# Nanobody mutations against a Desulfobulbus Hpt domain

The target was an Hpt domain-containing protein from Desulfobulbus sp., and the binder a 120-residue nanobody.

Target sequence: MKGQTYRQTIRDHLASAYLLTEEKIDAVLPAFLDTLLAHMLRLEKNLADNDLEQLAKSGHVLKGALLNLGLHELADMAHAIEQCCATPATVPELPQQVSRLRTEIASFTRQAPRRTKQR

Starting nanobody: DVQLVESGGGLVQAGGSLGLSCAASGTTSRILYMGWYRQAPGKQREMVATSTNNGNTRYADSAKGRFTISRDNAKNTVYLQMNSLKPEDTAVYYCNYIVPVRFFRLAEYWGQGTQVTVSS

The site was mostly helical, with a largely nonpolar patch around target Val28, Phe32 and Leu36, flanked by Tyr18, Asn68 and the charged Glu23 and Lys24. All structures and outcomes here were computed, not measured.

Numbering runs sequentially along each chain, without an antibody scheme. Mutations were always in the binder, and each mutant was made from and compared with the reference, the best design up to that point.

## 1. Y33G/I98F/R105N

Binder Tyr33 (CDR1) lay against target Glu23, Lys24 and Ala27. In CDR3, Ile98 met target Lys24 and Val28, while Arg105 only grazed the surface. The predicted effect on binding was strongly detrimental. No reliable pose emerged; losing the tyrosine ring or crowding position 98 could each explain this.

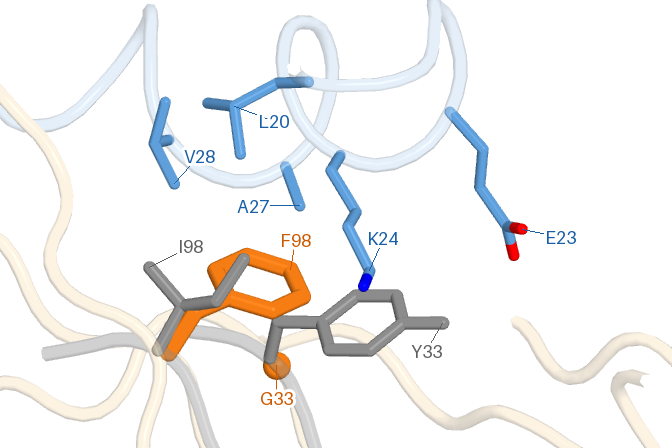
Y33G and I98F overlaid on the reference pose near target Glu23, Lys24, Ala27 and Val28, with old side chains gray, new ones orange and target residues blue. These views use one predicted model apiece and draw its polar contacts as dashes; the discussion ignores those that don't recur across predictions.

## 2. R30Q/L32Y

In CDR1, Arg30 brushed target Ala31, and Leu32 rested on target Val28 and Ala31. These mutations were predicted to leave a much poorer binder. The mutant could not be placed with confidence. Tyrosine may be too bulky for that close nonpolar contact, though it was not tested alone.

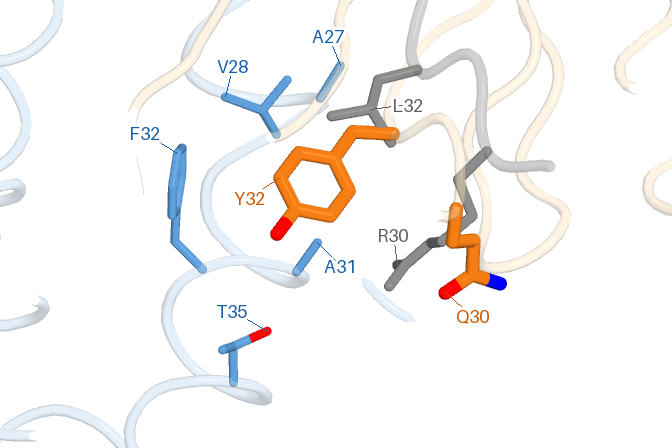
R30Q and L32Y near target Val28, Ala31 and Phe32.

## 3. P100M/F104L

In CDR3, Pro100 hardly reached target Phe32, while Phe104 sat among target Phe32, Thr35, Leu36, His39 and Ala65. The modelled complex appeared more stable, and this mutant became the reference.

Met100 covered target Ala31, Phe32 and Thr35, and Leu104 met target Thr35, Leu36, Ala65 and Leu69. Binder Arg30 also gained a hydrogen bond to target Thr35. Methionine plausibly filled space that proline left open, but the credit could not be divided between the mutations.

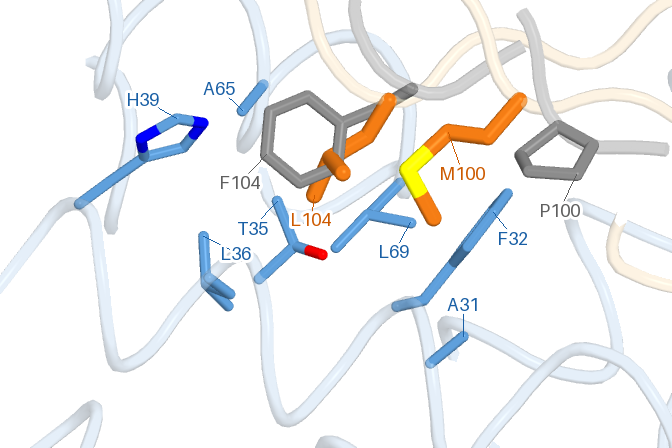
P100M and F104L among target Ala31, Phe32, Thr35, Leu36, Ala65 and Leu69.

## 4. R30G/L106Y/E108F

Binder Arg30 hydrogen-bonded to target Thr35. In CDR3, Leu106 touched target Tyr18 and Phe32, with a backbone hydrogen bond to the former, and Glu108 formed a salt bridge with target Lys24. The mutant was predicted to bind far worse. Its pose was uncertain, perhaps because two polar partners vanished while two large rings arrived.

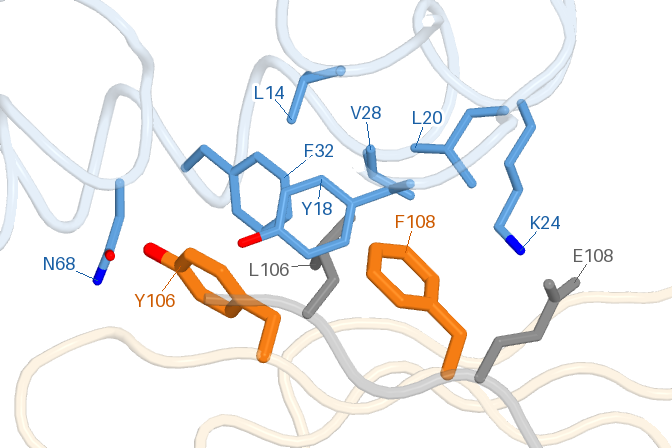
L106Y and E108F near target Tyr18, Lys24 and Phe32.

## 5. I98Y/L106I

Binder Ile98 lay on target Lys24 and Val28, and Leu106 on target Tyr18 and Phe32. The computed verdict was strongly destabilizing for binding.

Ile106 kept leucine's contacts, but Tyr98 met target Leu20 instead of its former partners. Target Lys24 lost both its hydrogen bond to binder Asn96 and its salt bridge to binder Glu108, suggesting that the ring disrupted this polar cluster.

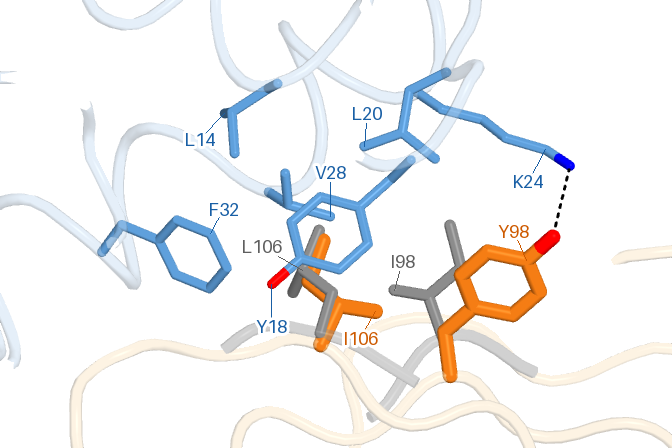
I98Y and L106I near target Tyr18, Leu20, Lys24, Val28 and Phe32.

## 6. L32M/F103G/R105E

Binder Leu32 touched target Val28, Ala31 and Phe32. In CDR3, Phe103 covered target Val61 and Gly64 and made a backbone hydrogen bond to target Asn68, which Arg105 also touched. In the prediction, the mutant lost on binding by a wide margin.

Met32 no longer reached target Phe32, Gly103 held no lasting contact, and Glu105 only skimmed the target. Removing the ring and loosening the loop with glycine probably contributed.

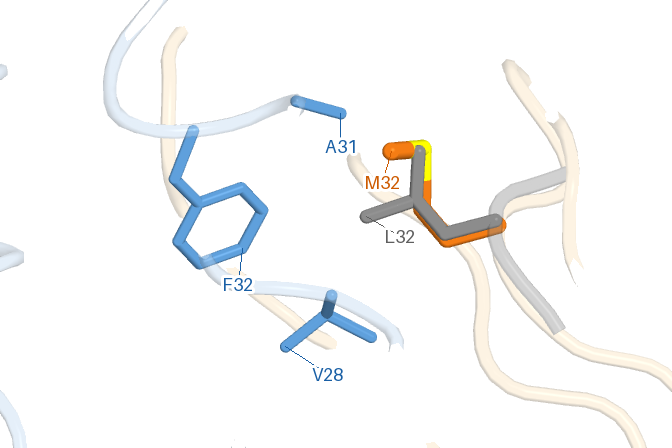
L32M beside target Val28, Ala31 and Phe32.

## 7. T52A/L106P

Binder Thr52 (CDR2) rested on target Ala27, while Leu106 packed against target Tyr18 and Phe32 and bonded to Tyr18 through its backbone. The predicted effect on binding was highly unfavorable. With no dependable pose, the contacts could not show which mutation was responsible.

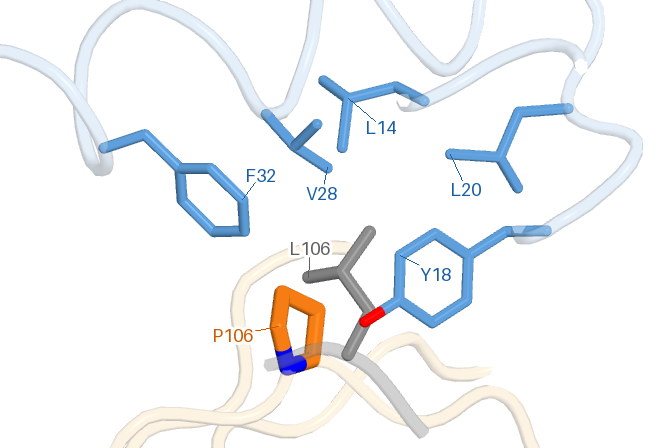
L106P overlaid on the reference pose near target Tyr18 and Phe32.

## 8. L106P

Here binder Leu106, with its contacts to target Tyr18 and Phe32, was changed alone. The mutation was predicted to make a better binder and was carried forward.

The backbone hydrogen bond disappeared, but Pro106 touched target Leu14 and Leu20 as well as Tyr18 and Phe32, and binder Arg105 settled against target Tyr18. Proline's rigid ring may hold CDR3 in a shape suited to this nonpolar surface. The result also implicated T52A in mutant 7, at least alongside proline.

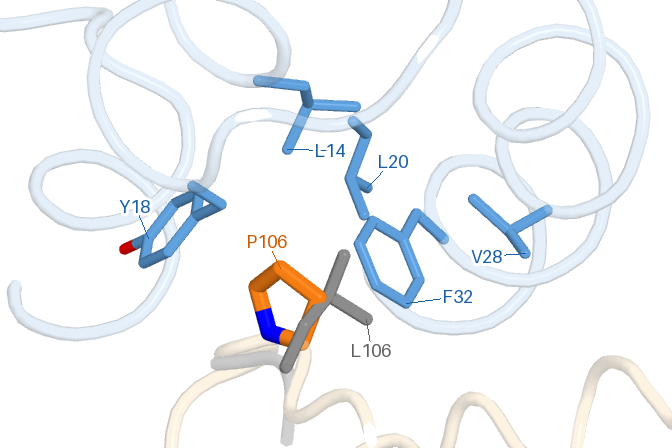
L106P among target Leu14, Tyr18, Leu20 and Phe32.

## 9. T52V/N54D

In CDR2, Thr52 touched target Ala27, and Asn54 had no stable partner. The modelled complex appeared about as stable as the reference, which was retained. Val52 kept the contact and Asp54 made none, consistent with a swap of similar shapes and a charge added outside the interface.

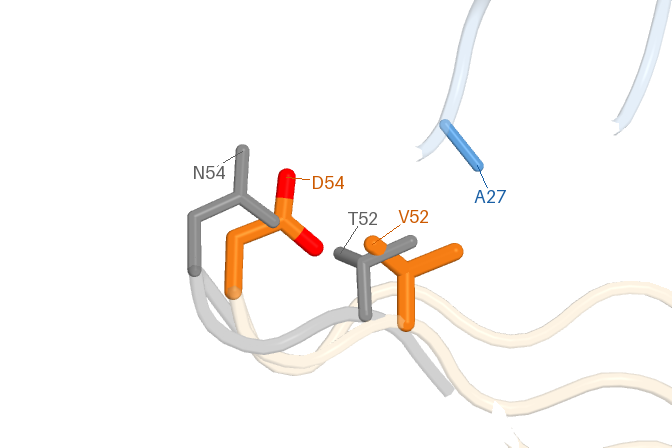
T52V and N54D with target Ala27.

## 10. T52V

Binder Thr52, on target Ala27, was this time replaced alone. The mutant was predicted to bind about equally well and was not adopted. Val52 held the same contact, and binder Glu108 picked up target Leu20. Given the alanine result, a branched side chain seemed to matter more here than a hydroxyl.

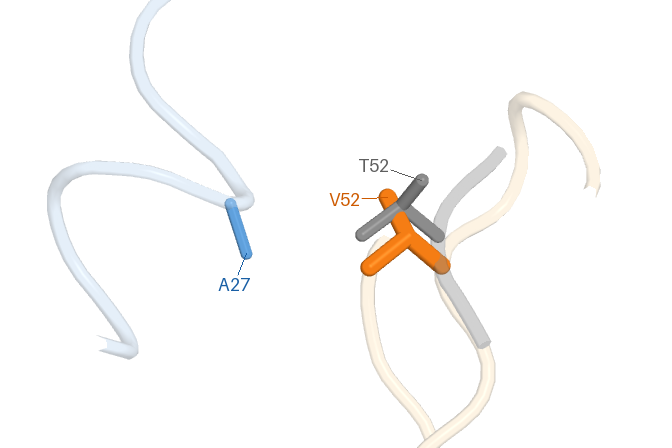
T52V against target Ala27.

## 11. S29G/T52V/V101L

Binder Ser29 (CDR1) and Val101 (CDR3) had no persistent target contacts, while Thr52 touched target Ala27. The computed verdict was stabilizing for binding, and all three mutations entered the reference.

Val52 stayed on target Ala27, and neither Gly29 nor Leu101 engaged the target. Binder Leu104 regained target Leu69 and Glu108 met target Leu20, but Met100 and Pro106 lost some packing. The contacts did not clearly explain the gain. Since T52V alone was neutral, the other mutations may have helped through loop shape.

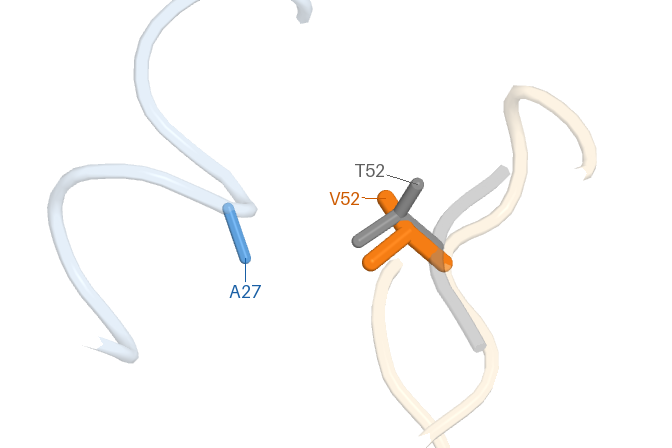
T52V beside target Ala27.

## 12. L32F/P106I

Binder Leu32 spanned target Val28, Ala31 and Phe32, and Pro106 lay on target Tyr18 and Phe32. The mutant was expected to lose heavily on binding.

Ile106 added target Leu20, but both the new phenylalanine and binder Ile98 lost touch with target Val28. The larger ring may have pushed the binder off that helix, and losing proline's rigidity may have added to the cost.

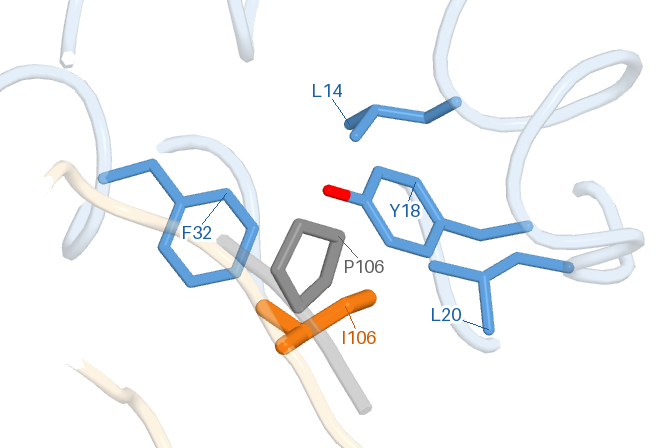
P106I near target Tyr18, Leu20 and Phe32.

## 13. Y33L/F103V/L104Y

Binder Tyr33 touched target Lys24 and Ala27, and Phe103 covered target His60, Val61 and Gly64. Leu104 sat in a pocket of target Phe32, Thr35, Leu36, Ala65 and Leu69. The predicted effect on binding was severely detrimental.

Leu33 shifted to target Val28, and Val103 kept only the backbone bond to target Asn68. Tyr104 hydrogen-bonded to target His39 but left Phe32, Leu36 and Leu69. One new bond apparently could not repay so much lost packing.

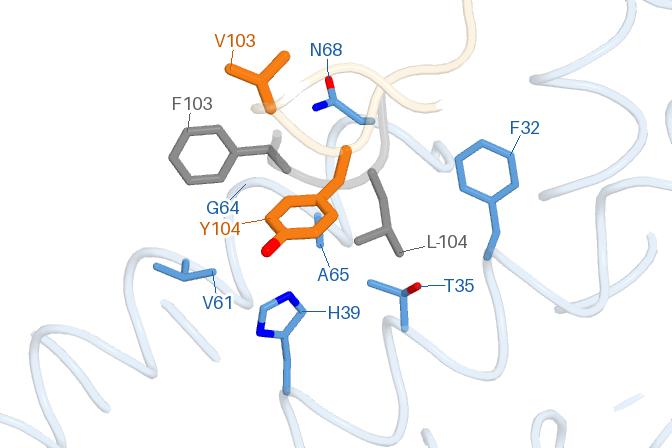
F103V and L104Y near target Thr35, His39, Val61, Ala65 and Asn68.

## 14. L32S/L104D

Binder Leu32 covered target Val28, Ala31 and Phe32, while Leu104 filled the pocket beside target Leu36. The mutations were predicted to yield a poorer binder.

Ser32 barely reached leucine's partners. Asp104 touched target Thr35 and hydrogen-bonded to target His39, abandoning the rest of the pocket. Short polar side chains probably left both nonpolar patches poorly covered.

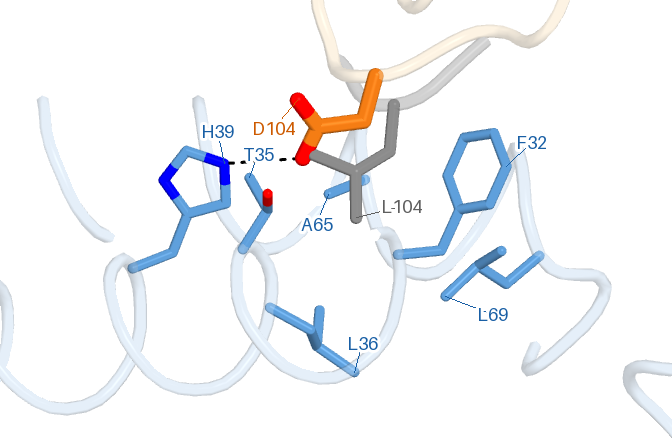
L104D near target Thr35, Leu36, His39 and Leu69.

## 15. L104F/R105K/P106L

Binder Leu104 occupied its pocket, Arg105 lay on target Tyr18 and Asn68, and Pro106 met target Tyr18 and Phe32. The modelled complex appeared far less stable than the reference.

Phe104 kept the pocket contacts and added target His39, and Leu106 restored the backbone bond to target Tyr18. However, Lys105 lost target Tyr18, and binder Glu108 lost target Leu20. Added contacts did not predict the outcome, and giving up proline was one likely cost.

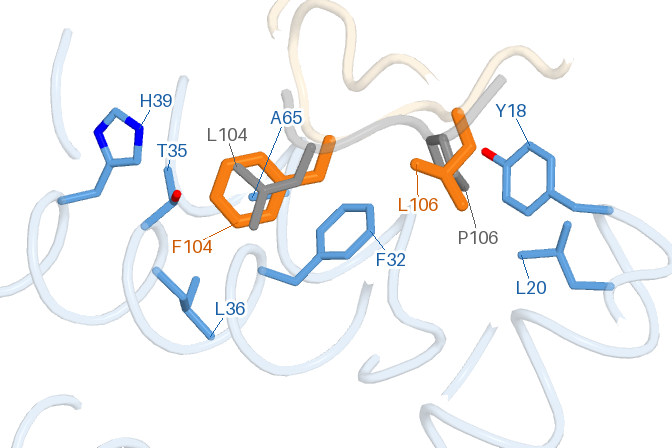
L104F and P106L near target Tyr18, Phe32, Leu36 and His39.

## 16. R30M/P106L

Binder Arg30 lightly touched target Ala31 and Thr35, and Pro106 rested on target Tyr18 and Phe32. The mutant was predicted to bind worse.

Met30 found no lasting partner. Leu106 regained the backbone bond and reached target Leu20, but binder Arg105 and Glu108 slipped off target Tyr18 and Leu20, respectively. This fitted the idea that proline positions its neighbors, although R30M may have contributed.

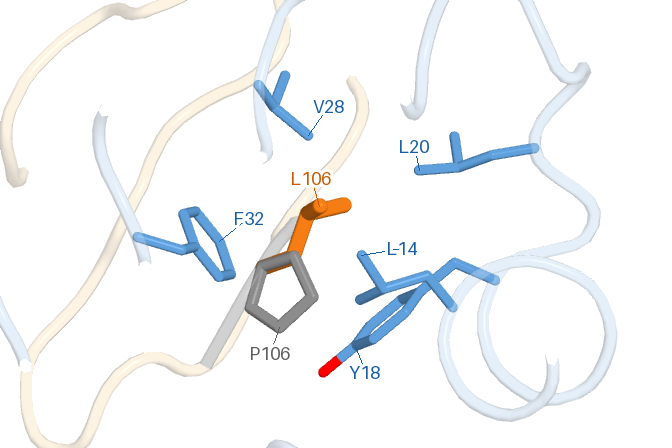
P106L near target Tyr18, Leu20 and Phe32.

## 17. M100R/P106F

Binder Met100 lay on target Phe32 and Thr35, and Pro106 on target Tyr18 and Phe32. The computed verdict was highly destabilizing for binding. No trustworthy pose was found. A charge against target Phe32 and a bulky replacement for proline were both plausible causes.

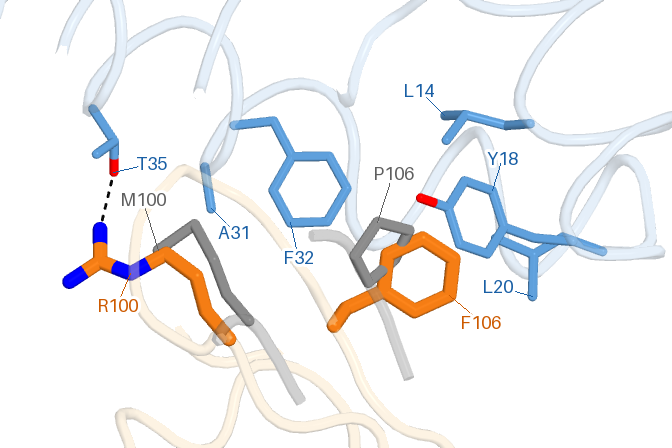
M100R and P106F near target Tyr18, Phe32 and Thr35.

## 18. E108W

Binder Glu108 touched target Leu20 and formed the salt bridge with target Lys24. The mutant was predicted to lose on binding by a large margin.

Trp108 met target Tyr18 instead, and binder framework residue Tyr37 lost its contact with target Lys24. This single mutation suggested that the lysine needs its acidic partner, though tryptophan's bulk may also have mattered.

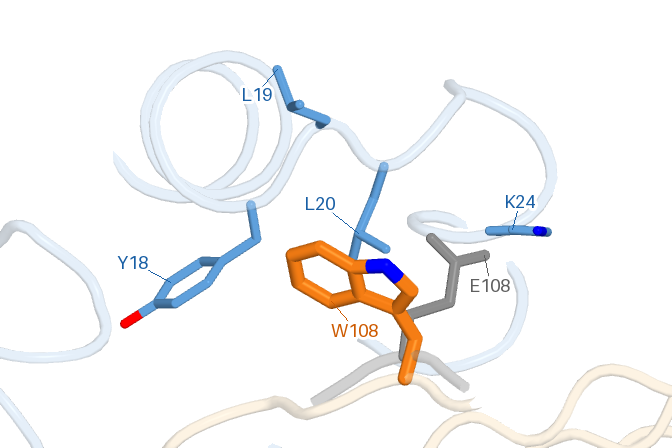
E108W near target Tyr18, Leu20 and Lys24.

## The resulting design

The best design was mutant 11, carrying S29G/T52V/P100M/V101L/F104L/L106P. It was predicted to bind far better than the starting nanobody, with a confidently modelled interface.

Final sequence: DVQLVESGGGLVQAGGSLGLSCAASGTTGRILYMGWYRQAPGKQREMVATSVNNGNTRYADSAKGRFTISRDNAKNTVYLQMNSLKPEDTAVYYCNYIVMLRFLRPAEYWGQGTQVTVSS

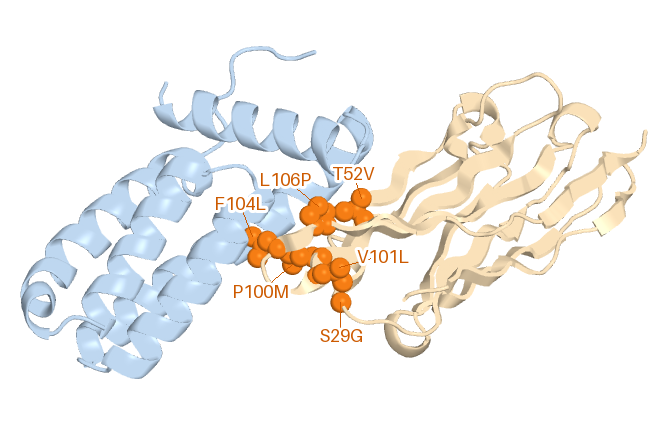
The final complex, with the target pale blue, the binder pale orange and side chains that differ from the start as orange spheres.

## What the target wants

The predictions favored a nonpolar core around target Phe32, formed by binder Leu32, Met100, Leu104 and Pro106. Proline at 106 had direct support from a single mutation, despite costing a hydrogen bond. Binder Phe103 extended the interface over target Val61, and Arg105 lay across target Tyr18 and Asn68.

Around target Lys24, they favored an acid at binder position 108, supported by Asn96, Ile98, Tyr33 and Tyr37. Against target Ala27, threonine and valine served equally at binder position 52.

They disfavored tryptophan at 108 and, alongside Pro106, alanine at 52. Other changes to avoid were seen only in combinations, so remain less certain: aromatic rings at 32, 98 or 106, smaller side chains at 33 or 103, and polar or charged residues at 32, 100 or 104.